The target is the copper chaperone PCu(A)C from Neomicrococcus. Its binding site is a set of methionine-rich strands bordered by loops, including a largely polar stretch at the C-terminus.

Target sequence: MALALSGCSAGSGGTNTQPASNASTSSSSSTSSTAAARLSVKDPWIKAVSSGMTAGFGIISNTTDQPLQVVAASSEVAAEIQLHETTAGSGGTMTMREVDGGFTIPAQGDLVLAPGANHLMFMGVKSALNAGDDITITLTFADGSTFTYTAPVKDFAGANENYEH

Starting minibinder, 86 residues: SIQVSFFADKKNNQYLLMVPYVDDDGKDDFITLAYPGDGRGSFDIDDKTIEFVSDDKIDKDMTEEEIVKILKKAEKEAFKYYKENR

All structures here are computed, and every effect on binding is a prediction rather than a measurement.

## Design 1: F7Y

Q: Should F7Y be considered a downgrade from the starting baseline?

A: Yes, a large predicted downgrade. Phe7, on the binder's first strand, rests against target Met53, His84, Met96, Met121 and Met123. With tyrosine, the binder cannot be placed reliably. This mostly nonpolar pocket may have no room for a hydroxyl at the ring's tip.

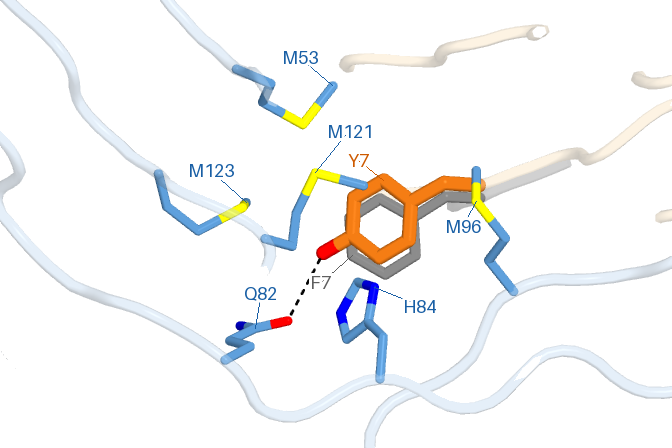
F7Y, with the old side chain gray, the new one orange, and target residues including Met53, His84 and Met121 blue. Here and below, any dashes link polar atoms that lie close in one sampled model; only those that persist from model to model count as bonds in the text.

## Design 2: D47G

Q: Would D47G bind less well than the baseline?

A: No, it is predicted to bind far better, and it becomes the baseline. This binder loop position only grazes target Asp155 before and after. Removing a negative charge near another plausibly relieves repulsion, and glycine may also let the loop bend more easily.

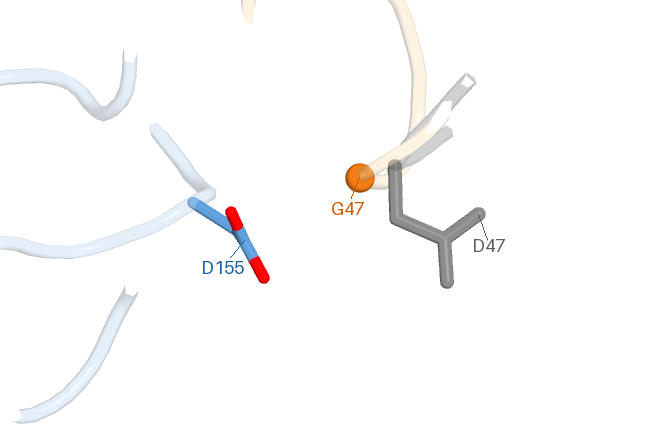
D47G beside target Asp155.

## Design 3: V4S

Q: What happens to affinity when V4S is introduced?

A: Predicted affinity holds steady, and the baseline stays. Valine and serine at this binder loop position both hydrogen-bond to target Met94 backbone to backbone, an interaction that needs no particular side chain.

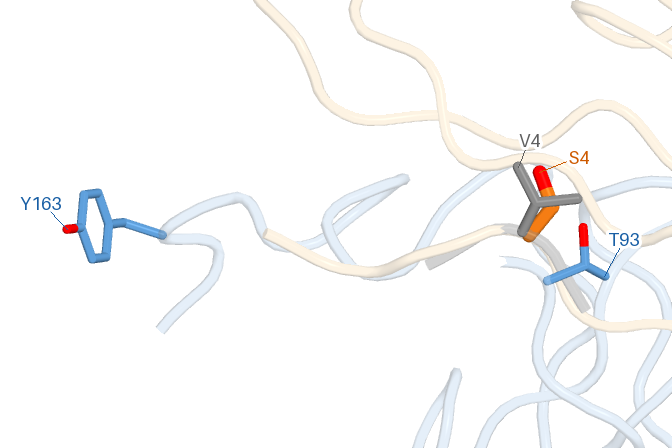
V4S with target Thr93 and Tyr163.

## Design 4: D29Y/D59S

Q: Is D29Y/D59S a step down from the baseline?

A: No, it is a predicted step up, and both mutations carry forward. Asp29, on the binder's third strand, forms a salt bridge with target Lys47 and leans on Phe156, whereas Tyr29 merely brushes target Ala157. Binder loop position 59 has no lasting contact either way.

Elsewhere, binder Met18 gains contact with target Lys47, binder Tyr21 meets target His165, and binder Val22 makes a backbone hydrogen bond to target Asn162. These gains may outweigh the lost salt bridge, but neither mutation can be credited alone.

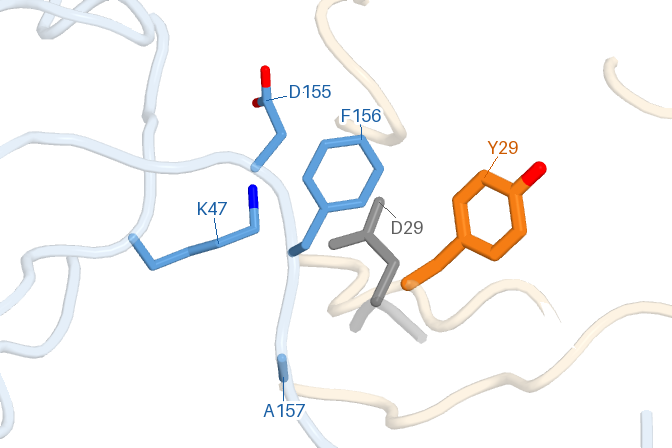
D29Y with target Lys47, Phe156 and Ala157.

## Design 5: I2P/F30M

Q: Would I2P/F30M hold the target less well than the baseline?

A: Yes, far less well in the prediction, so it is dropped. Phe30, on the binder's third strand, nestles among target Trp45, Lys47, Phe57, Pro115 and Ala157 and makes a backbone hydrogen bond to Lys47. Met30 only skims that lysine, while binder Pro2 loses isoleucine's faint contact with target Glu161.

The binder shifts, gaining salt bridges to target Glu80 and Arg97 but pulling its Phe7 off target Met53, Met121 and Met123. Losing the aromatic ring is a likely cause, though proline may contribute.

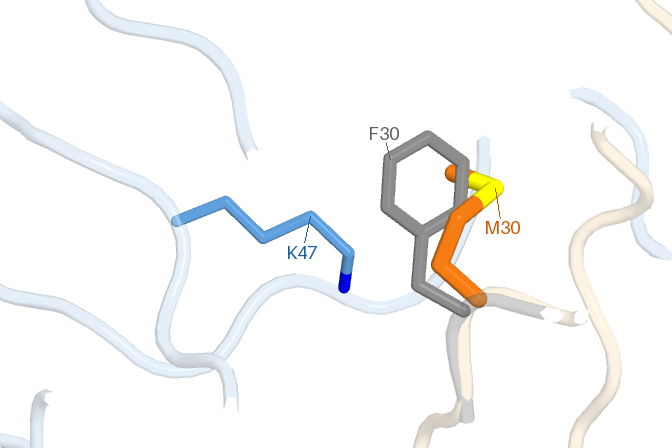
F30M near target Lys47, with the old binder laid onto the new pose.

## Design 6: F6Y/G47Y

Q: How does affinity respond to F6Y/G47Y?

A: Predicted affinity falls sharply, and the baseline stands. Binder Phe6 pairs its backbone with target Met94 and Met96, and binder Gly47 by now makes a backbone hydrogen bond to target Asp155. The variant has no dependable bound arrangement. Tyrosine might crowd the loop or disturb the first strand, and the two effects cannot be separated.

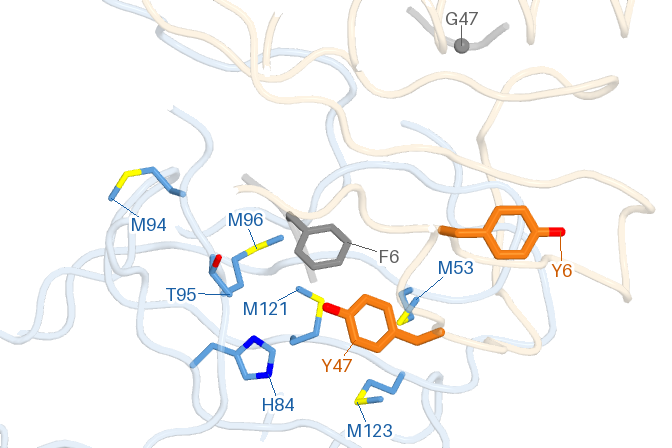
F6Y/G47Y laid onto the earlier pose, with target Met94, Thr95 and Met96.

## Design 7: M18D/G47N

Q: Does M18D/G47N count as a downgrade?

A: Yes, a severe one by prediction, and it is discarded. Met18, on the binder's second strand, lies against target Lys47, Ala55 and Met96. The variant docks differently, with its Asp18 hydrogen-bonding to target His84 and His119, while its Asn47 lacks glycine's bond to target Asp155. A charge probably suits methionine's greasy seat poorly, but the loop change may also matter.

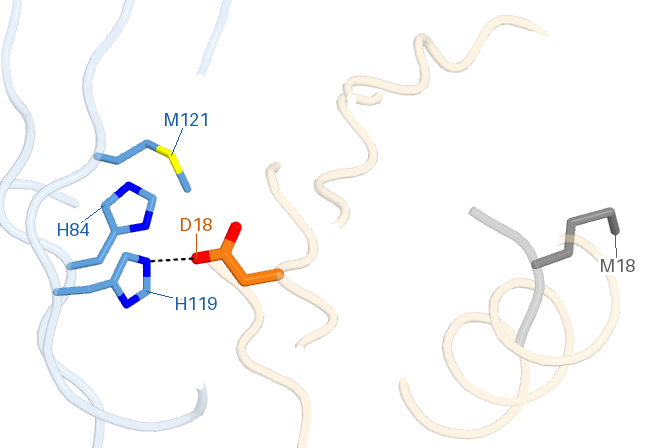
M18D with target His84, His119 and Met121, the old binder laid onto the new pose.

## Design 8: D46N/E64R

Q: Would D46N/E64R bind more weakly than the baseline?

A: Yes, predicted binding is much weaker, and neither mutation is kept. Binder loop residue Asp46 sits near the like-charged target Asp155, while Glu64 on the binder's helix touches and hydrogen-bonds to target Thr95. No convincing complex emerges for the variant. Asparagine ought to ease repulsion, so Arg64 is a suspect, but it is not tested alone.

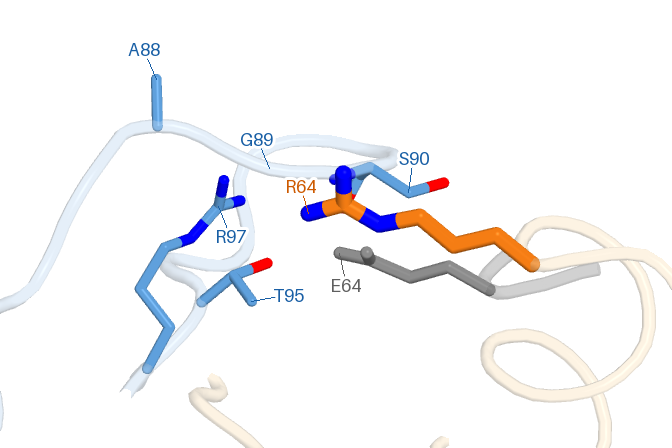
E64R laid onto the earlier pose, near target Ser90, Thr95 and Arg97.

## Design 9: A34N

Q: What does A34N do to affinity?

A: Predicted affinity rises, making this the baseline. Ala34, on the binder's third strand, has no stable target contact. Asn34 hydrogen-bonds to the backbone of target Ser51 and Met53 and rests on Gly52, and binder Asp44 gains contact with target Val49. The amide appears to reach backbone groups that alanine cannot satisfy.

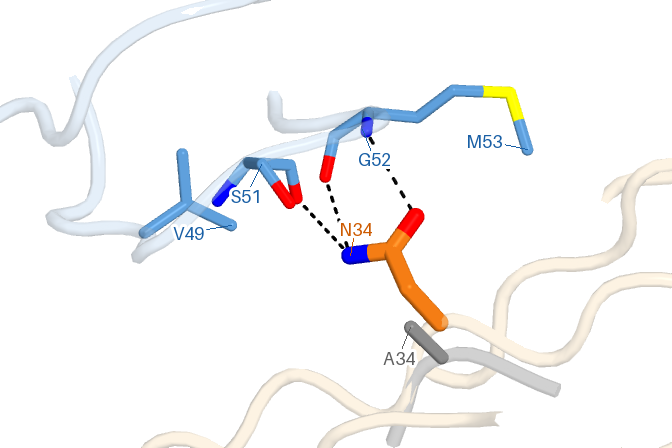
A34N with target Val49, Ser51, Gly52 and Met53.

## Design 10: S5W

Q: Should we regard S5W as a downgrade?

A: No, it is predicted to be a lateral move, and is not adopted. Ser5, on the binder's first strand, touches target Met96. Tryptophan adds target Met94, Pro115 and Gly116, and binder Ile2 picks up the target's C-terminal stretch. The contacts do not explain why this brings no benefit.

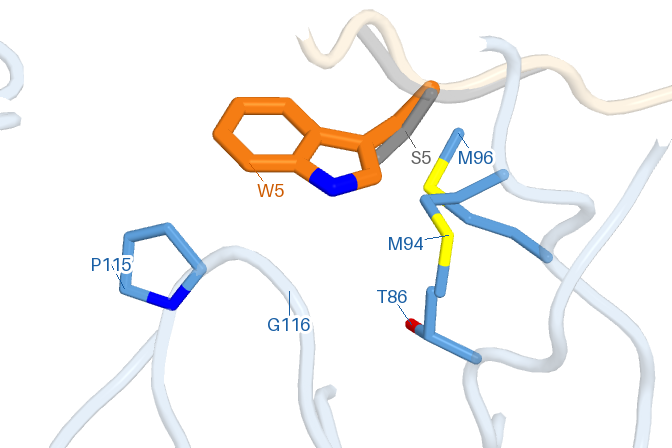
S5W with target Met94, Met96, Pro115 and Gly116.

## Design 11: V22N/E64N

Q: Would V22N/E64N bind less well than the baseline?

A: No, it is expected to bind about as well, so the baseline remains. Binder Val22, on the second strand, contacts target Asn160, and binder Glu64 bonds to target Thr95. Neither asparagine keeps a steady contact, and the binder shifts. Those interactions seem dispensable, suggesting that design 8 suffers from more than a lost bond.

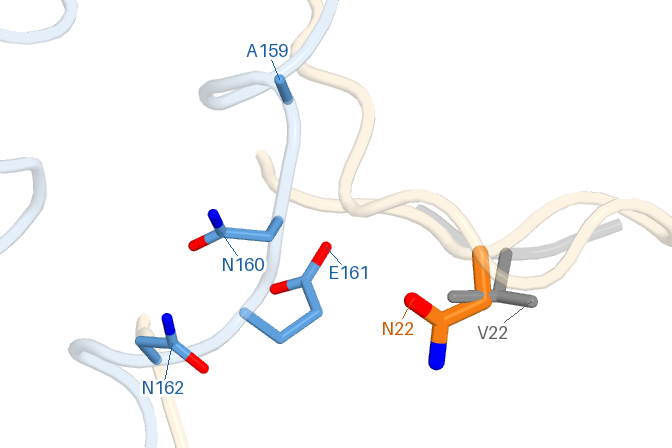
V22N near target Asn160 and Asn162, with the old binder laid onto the new pose.

## Design 12: D28A

Q: What happens to affinity with D28A?

A: Computed affinity stays level, and Asp28 is retained. From the binder's third strand, it lightly skirts the target loop from Phe156 to Asn160, whereas Ala28 settles against target Ala159. One minor contact apparently substitutes for another.

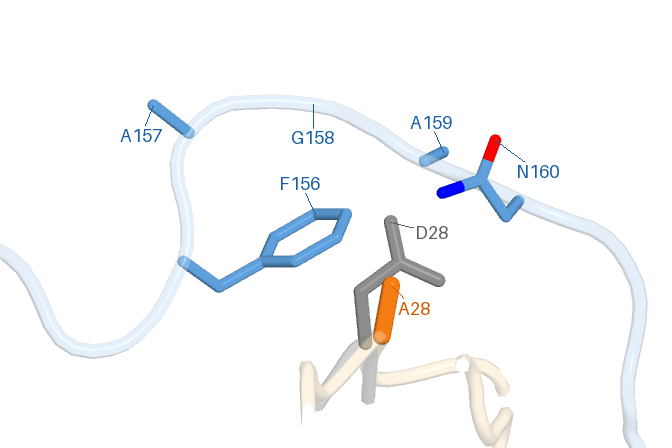
D28A beside target Phe156 through Asn160.

## Design 13: F6L

Q: Is F6L a downgrade from the baseline?

A: No, the prediction is a sideways move, and Phe6 stays. Leucine preserves the first strand's backbone hydrogen bonds to target Met94 and Met96, so this pairing does not seem to require an aromatic ring.

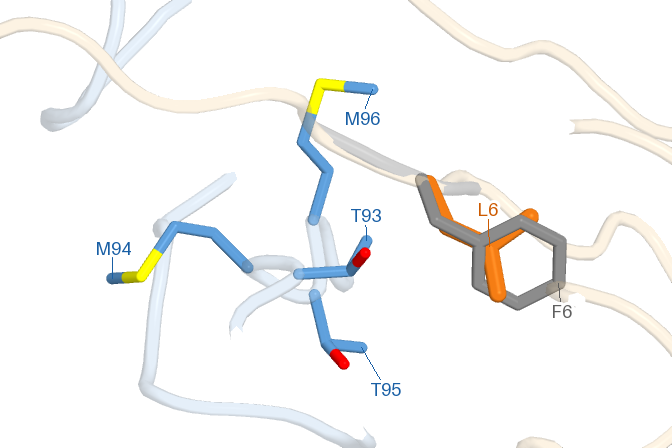
F6L alongside target Thr93 through Met96.

## Design 14: D9S

Q: Would D9S weaken binding?

A: No, modelled binding is about the same, and the baseline holds. Asp9, on the binder's first strand, lies against target Met53 and Met123, while serine scarcely reaches Met123. An acid against methionines probably contributes little to begin with.

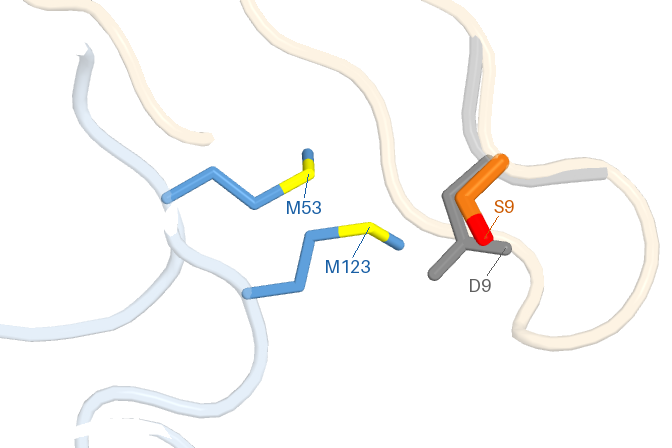
D9S with target Met53 and Met123.

## Design 15: F7S

Q: How does affinity change with F7S?

A: Predicted affinity holds roughly steady, and Phe7 remains. Binder Ser7 gives up the ring's contacts with target Met53, His84, Met121 and Met123, but still touches Met96 and hydrogen-bonds to its backbone. Binder Ser42 also gains a hydrogen bond to target Ser50. These bonds may offset the lost packing, which suggests that tyrosine's problem is fit more than polarity alone.

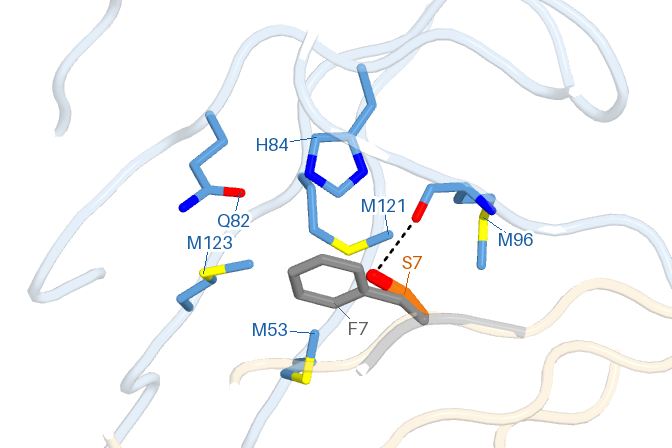
F7S with target Met53, His84, Met96, Met121 and Met123.

## Design 16: S1G/Y21L

Q: Should S1G/Y21L be called a downgrade?

A: No, it is essentially a predicted tie, and is not carried forward. Binder Gly1 loses serine's hydrogen bond to target Glu161. On the binder's second strand, Tyr21 rests on target His165, while Leu21 only grazes that histidine and target Tyr163. Binder Asp46 also moves away from target Asp155, perhaps compensating through reduced repulsion.

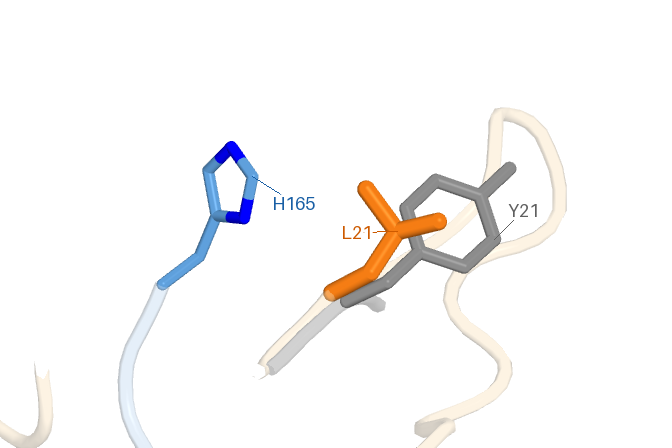
Y21L near target His165, with the old binder laid onto the new pose.

## The overall best

Design 9, carrying D29Y/A34N/D47G/D59S, is predicted to bind far better than the start, with a confidently modelled interface.

Final sequence: SIQVSFFADKKNNQYLLMVPYVDDDGKDYFITLNYPGDGRGSFDIDGKTIEFVSDDKISKDMTEEEIVKILKKAEKEAFKYYKENR

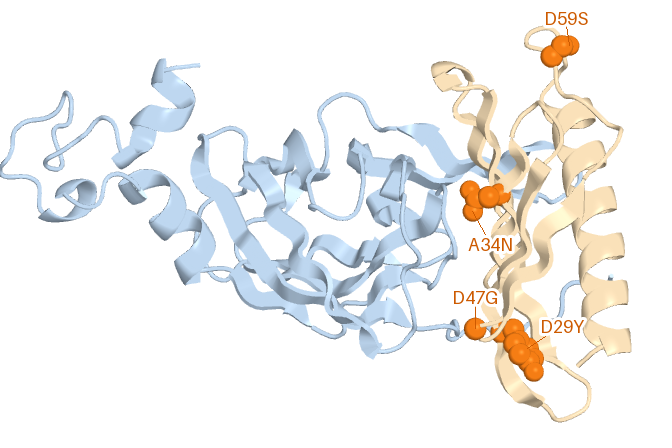
The final complex, with the target pale blue, the binder pale orange and side chains that differ from the start as orange spheres.

## What this target wants

The predictions favor a binder whose positions 4 and 6 pair through their backbones with the target strand bearing Met94 and Met96, with some freedom of side chain. They appear to favor an aromatic ring at binder position 30, against target Trp45, Lys47 and Phe57, and a nonpolar residue at 18, although both lessons come from paired mutations. Binder position 7 accepts phenylalanine for packing or serine for hydrogen bonding.

Around this core, they favor binder Asn34 to meet the target's backbone, glycine rather than aspartate at binder position 47 near target Asp155, and D29Y/D59S as a pair. Extra bulk at position 5 brings no predicted gain. They argue against Tyr7 and against the combinations I2P/F30M, F6Y/G47Y, M18D/G47N and D46N/E64R.